# Side-chain substitutions in a minibinder against an MmcQ/YjbR protein

The target is an MmcQ/YjbR family DNA-binding protein from Enterococcaceae.

Target sequence: MKDKIQYLKEEANKWPGATVVYREDWDCDYFGIEKKCFCMLGTNKAGDWVMTVKGDPEENEVLREQYPDVVPGYYANKTHWNSFLLENSSFTEEQLATFLRTSYVLVLGKLPKKLQLKYK

Starting minibinder, 64 residues: SIEEILDTIEKLRNAAEGFKKELKEVSAHPNDDDAREDFEMAFGILKNYSEKLMDRLAEFIANL

Predicted complex (target, then binder):
């Protein structure tokens, strides 16, 4: 688990404008660009590690139907956010990083154009 | 345990402070989708620790 968490944080830190900081008020590692969240990495009520990311609403729903380890986003808008249970995950670290990357791209694409160009 | 209850109280306090900040932000910017999203997140975290505290207190009382 510790290695998986470190891998995801390290991958995200490589992306232009991406930051990873612990937020006490949210009790999670907060992944952001221009003060907009693209991932929350922390524990759910049961203490299980969870990666919560944005995705396309239709794709989010398909993933939830196919994989028991993908659920509607904890603490988040359930249309736009999925939570990936990291214990006995159906996905490799690389696949999880791909979902994380997709979230980053979605959030980046909603920034003002000036900021989008800054992070090319 | 008492330590778990005290820890949950501290986390609830932190969540409440974050929630206050987001409530002020969304109230000042009611049409800002990002402010609304952050407010919903802060509410979810507040709710989580409120429920966790109630569960732990109920367990503690049941074992008195």
């Amino acid at each position: 688990m510790k290695d998986k968490i470190q891998y995801l944080k390290e991958e995200a830190n490589k992306w232009p404008g991406a930051t990873v900081v612990y937020r006490e008020d949210w009790d999670c590692d907060y992944f952001g660009i221009e003060k907009k969240c693209f991932c929350m990495l922390g524990t759910n009520k049961a203490g299980d590690w969870v990666m919560t990311v944005k995705g396309d609403p239709e794709e989010n729903e398909v993933l939830r139907e196919q994989y028991p380890d993908v659920v509607p986003g904890y603490y988040a808008n359930k249309t736009h956010w999925n939570s990936f249970l990291l214990e006995n995950s159906s996905f490799t670290e690389e696949q999880l990083a791909t979902f994380l990357r997709t979230s980053y791209v979605l959030v980046l694409g909603k920034l003002p154009k000036k900021l989008q160009l800054k992070y090319k | 345990s008492i330590e778990e209850i005290l820890d949950t109280i501290e986390k609830l306090r932190n969540a409440a402070e974050g929630f206050k900040k987001e409530l002020k932000e969304v109230s000042a910017h009611p049409n800002d989708d990002d402010a609304r999203e952050d407010f919903e997140m802060a509410f979810g975290i507040l709710k989580n620790y409120s429920e966790k505290l109630m569960d732990r207190l109920a367990e503690f009382i049941a074992n008195l």

The site spans strands and loops of the target. It offers aromatic rings (W26, Y30, Y74, Y75, W81), other nonpolar side chains (C37, M40, A76), acidic residues (E24, D25, D27) and basic ones (R23, K35, K36, K45). The binder meets it mainly through helix 2. Every structure and binding effect described here is a computational prediction, not a measurement.

## 1. M41Q

Replacing the binder's M41, on helix 2, with glutamine leaves predicted binding about the same. Methionine rests against target W26, M40, Y75 and A76, and glutamine keeps all but A76, perhaps because it has a similar reach. Binder N48 also loses its hydrogen bond to target Y75, at no evident cost. The starting design remains the current lead.

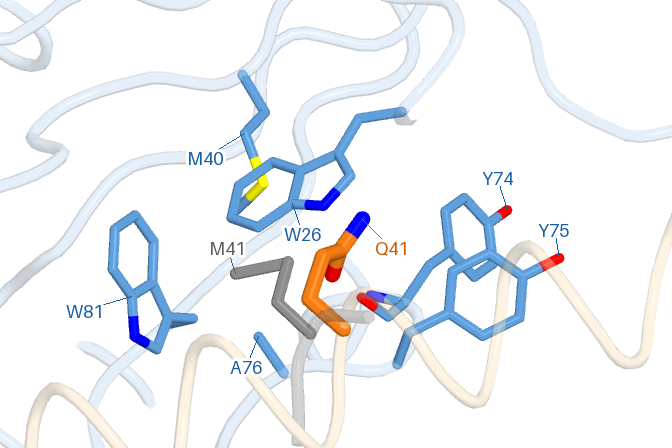
M41Q among target W26, M40, Y75 and A76, with the old side chain gray, the new one orange and target residues blue. Here and below, any dashes link polar atoms that lie close in one sampled model; only those that persist from model to model count as bonds in the text.

## 2. E40Q

E40Q, on helix 2, is computed to be neutral and is not kept. Both side chains only graze target Y75 and N77, which suggests that the charge here contributes little.

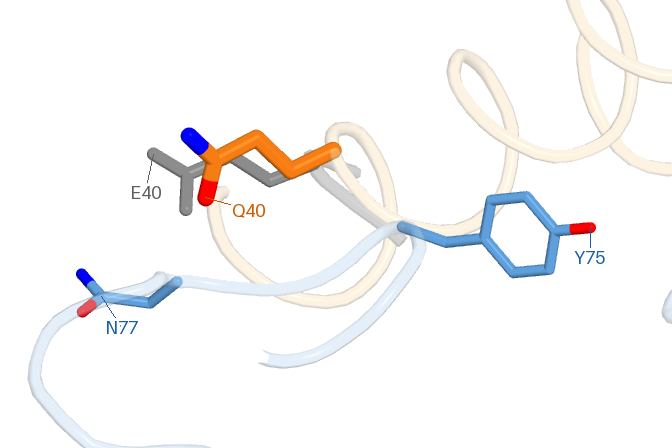
E40Q beside target Y75 and N77.

## 3. I45Q

With I45Q on helix 2, predicted binding is weaker. Isoleucine lies against the rings of target W26 and Y75, a surface that probably suits a polar amide less well. The candidate cannot be placed reliably on the target, so its contacts are unknown. I45 stays.

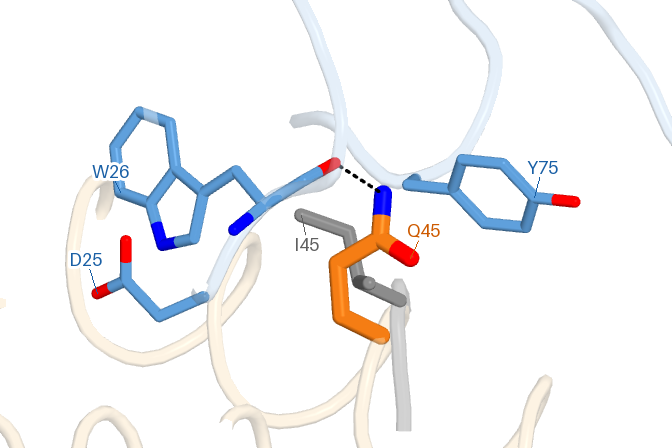
I45Q with target D25, W26 and Y75.

## 4. E37Y

The helix 2 substitution E37Y is expected to hurt and is set aside. Glutamate forms a salt bridge with target K54 and both touches and hydrogen-bonds to target W81. Tyrosine lacks that charge, but with no trustworthy model of the bound candidate, the cause remains open.

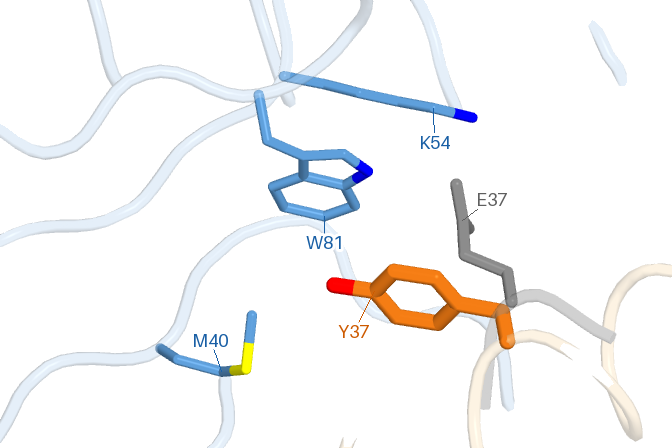
E37Y near target M40, K54 and W81.

## 5. N48M

N48M, further along helix 2, is predicted to stabilize the complex. Asparagine contacts target K45 and Y75, with a hydrogen bond to the latter. Methionine gives up that bond and lies along target N44 and K45, while binder E51 gains packing against K45. A flexible nonpolar chain may suit the hydrocarbon stem of this lysine. The candidate becomes the current lead.

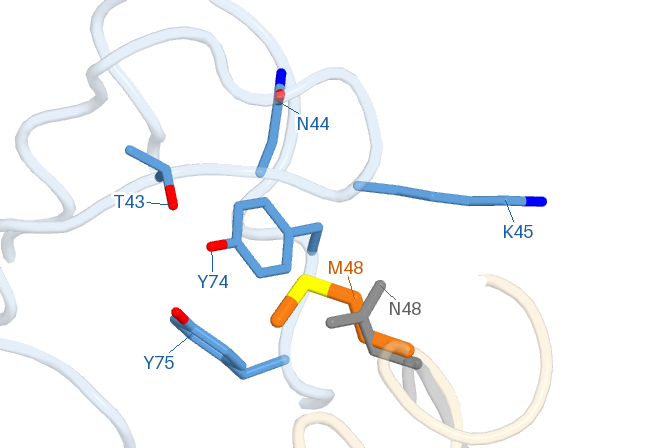
N48M alongside target N44, K45 and Y75.

## 6. I45Q

Made this time alongside M48, I45Q is again computed to be unfavorable. Glutamine still meets target W26 and adds a hydrogen bond to its backbone, but loses isoleucine's contact with target Y75. The new bond apparently cannot replace nonpolar packing across both rings, and the current lead keeps I45.

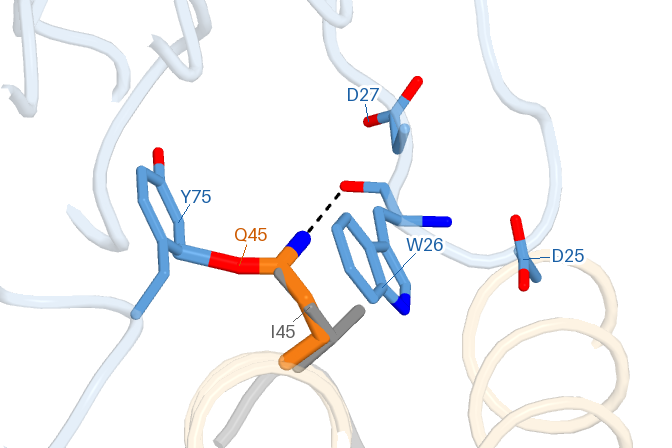
I45Q amid target D25, W26, D27 and Y75.

## 7. E37F

Predicted binding is stronger with E37F. The salt bridge to target K54 and hydrogen bond to W81 give way to a ring set against target C37 and W81. Elsewhere, binder M41 regains contact with target Y75, and binder E22 comes near the like-charged target D25.

Aromatic packing seems to outweigh the lost polar bonds. Tyrosine's earlier result may reflect its extra hydroxyl, although that candidate also lacked M48. F37 is carried forward.

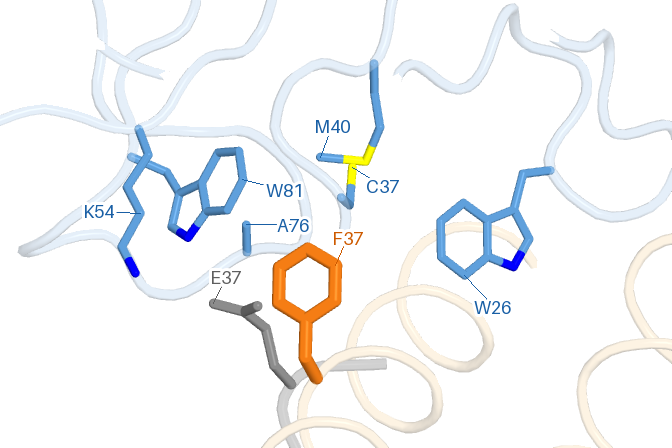
E37F with target C37, K54 and W81.

## 8. G44I

G44I, on helix 2, makes no appreciable difference to predicted binding. Glycine hardly reaches target Y75, whereas isoleucine settles against Y74 and Y75. Binder D34 loses its packing against target K36, which may offset the gain. G44 is retained.

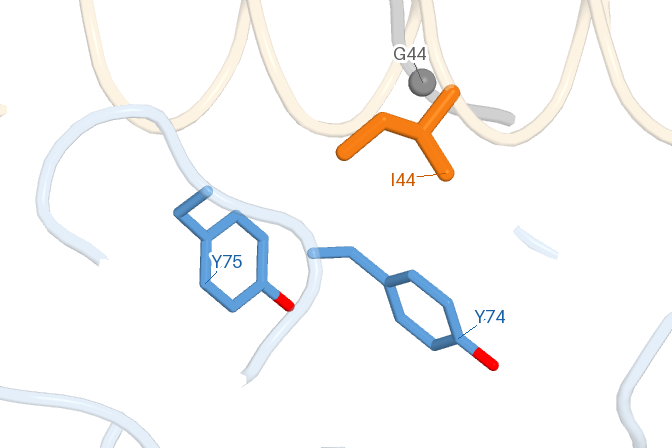
G44I next to target Y74 and Y75.

## 9. E40V

E40V is expected neither to help nor to hurt, and is not adopted. Valine sits more closely against target Y75 than glutamate does, but binder I45 loses touch with that ring, so one contact may simply replace another.

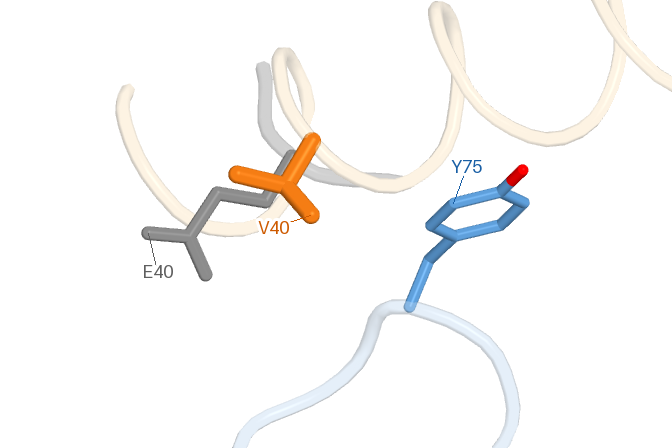
E40V beside target Y75.

## 10. D38A

Trimming helix 2 with D38A leaves predicted binding essentially unchanged. Alanine surrenders most of aspartate's contact with target W26, while binder F37 now reaches that tryptophan and may compensate. The current lead stands.

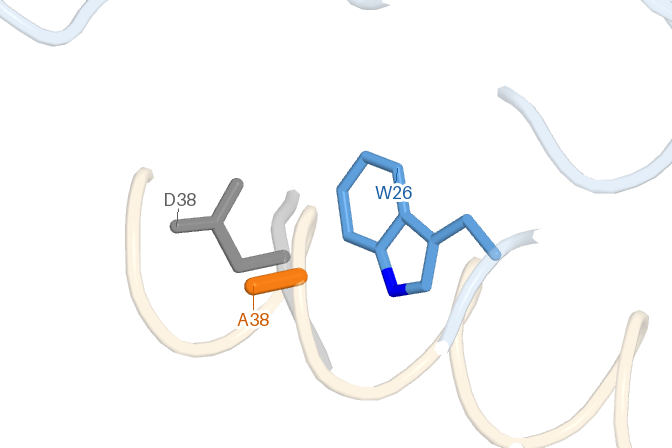
D38A near target W26.

## 11. K11N

On helix 1, K11N is predicted to diminish binding. Lysine lies against target D27 and forms a salt bridge with it, while the shorter, neutral asparagine scarcely reaches it. Binder M48 also loses contact with target N44. The missing charge pair is the likeliest cause, and K11 stays.

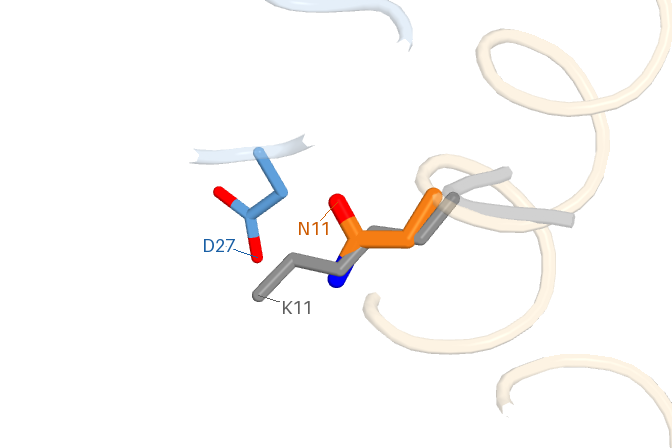
K11N with target D27.

## 12. D38E

The computed effect of D38E is neutral. The longer acid preserves the contact with target W26 and adds a salt bridge to target R23. The cost of stripping water from both charges may cancel the benefit of pairing them. The substitution is not kept.

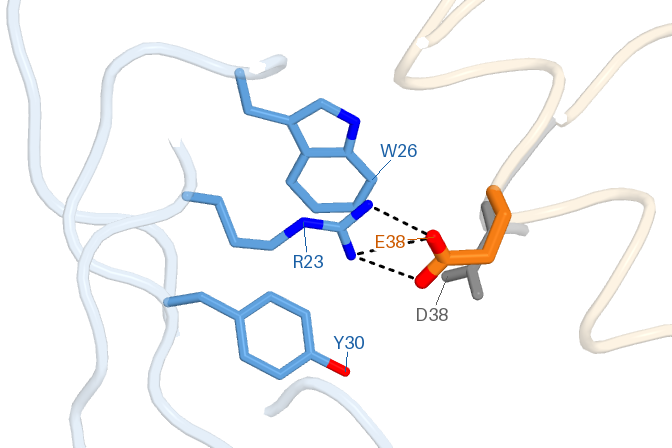
D38E among target R23, W26 and Y30.

## 13. L6I

Predicted binding holds steady with L6I on helix 1. Neither leucine nor isoleucine makes a lasting contact with the target, consistent with a position that plays little part in the interface. L6 remains.

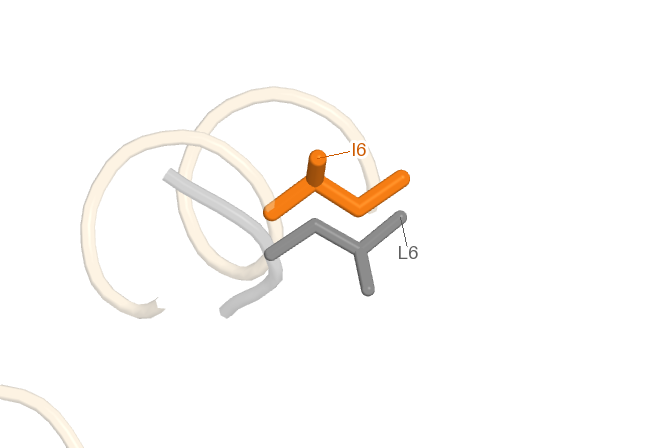
L6I, with no target residue near enough to be drawn.

## 14. D38H

D38H is predicted to boost binding. Like aspartate, histidine touches target W26, but it also rests against target Y30 and hydrogen-bonds to it. Its ring combines a flat face with polar nitrogens, a plausible match for tyrosine. Neither alanine nor glutamate engages Y30, which points to this contact as the source of the gain. H38 joins the current lead.

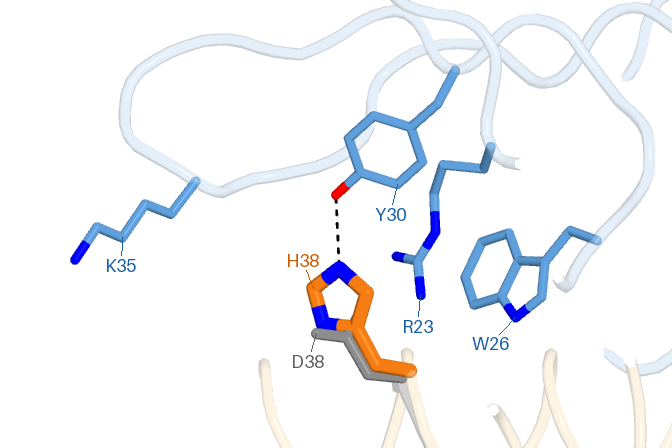
D38H with target R23, W26, Y30 and K35.

## 15. M41I

M41I is computed to be favorable and is carried forward. Isoleucine meets the same target residues as methionine (W26, M40, Y75 and A76), so the contacts alone do not explain the result. A branched side chain may lose less freedom on binding than the more flexible methionine or glutamine.

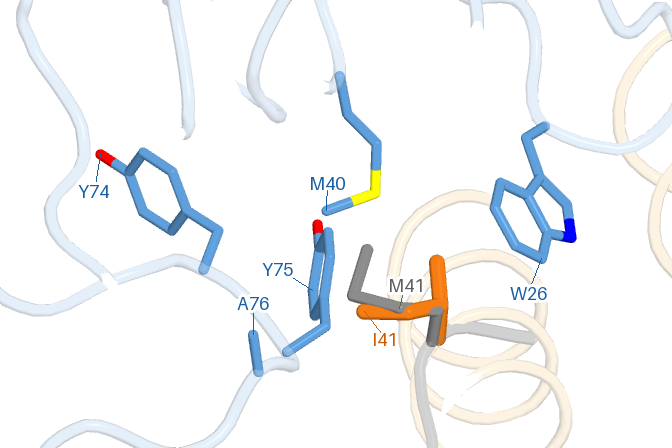
M41I among target W26, M40, Y75 and A76.

## 16. F37N

F37N is predicted to destabilize the complex. Asparagine only brushes target C37 and W81, where phenylalanine fits closely, and binder I41 loses contact with target A76. Binder M48 gains contact with target N44, evidently not enough to compensate. The small amide probably suffers from having neither phenylalanine's surface nor glutamate's charge. F37 is retained.

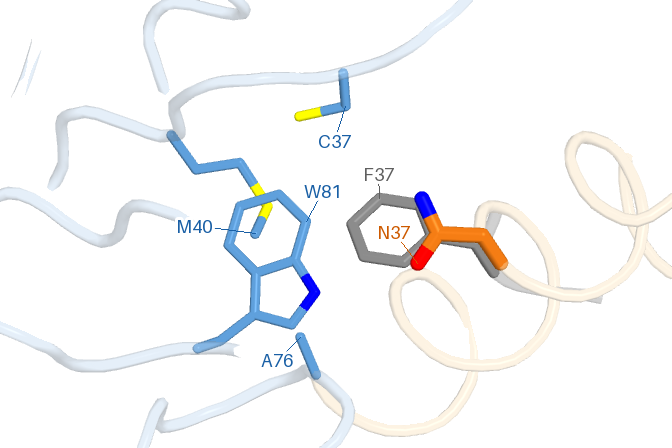
F37N near target C37, M40, A76 and W81.

## The final design and what the target favors

The best design carries E37F, D38H, M41I and N48M, all on helix 2, and its predicted binding is far stronger than that of the start.

Final sequence: SIEEILDTIEKLRNAAEGFKKELKEVSAHPNDDDARFHFEIAFGILKMYSEKLMDRLAEFIANL

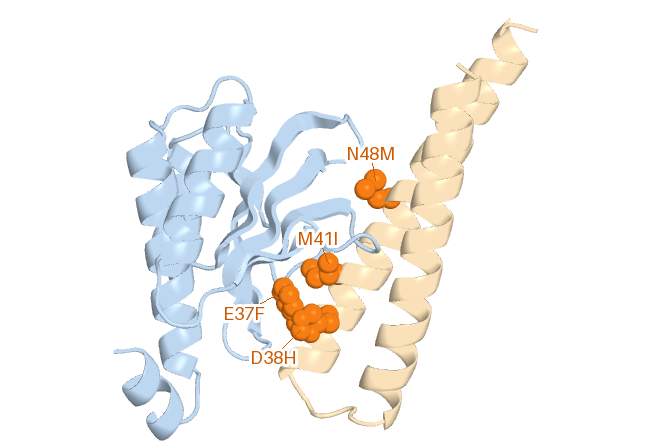
The whole final complex, with the target pale blue, the binder pale orange and the side chains that differ from the start as orange spheres.

The predictions favor a largely nonpolar face on binder helix 2. Phenylalanine at 37 covers target C37 and W81, isoleucines at 41 and 45 span target W26 and Y75, and methionine at 48 meets target K45 and, in the final model, Y75. At 38 they favor histidine, which can both pack against and hydrogen-bond to target Y30.

Polar contacts complete the modelled interface, and the predictions support keeping a long, positive side chain at binder position 11 opposite target D27. Salt bridges also join binder E22 to target R23, binder D34 to target K36, and binder E51 and D55 to target K45, while binder Y49 hydrogen-bonds to target D27. No candidate tests those further pairs directly.

The predictions give no reward for the extra packing tried at binder positions 40 and 44, or for a salt bridge from 38. They argue against tyrosine at 37, with the cause unresolved, and against polar amides that replace the charge at 11 or the nonpolar packing at 37 and 45.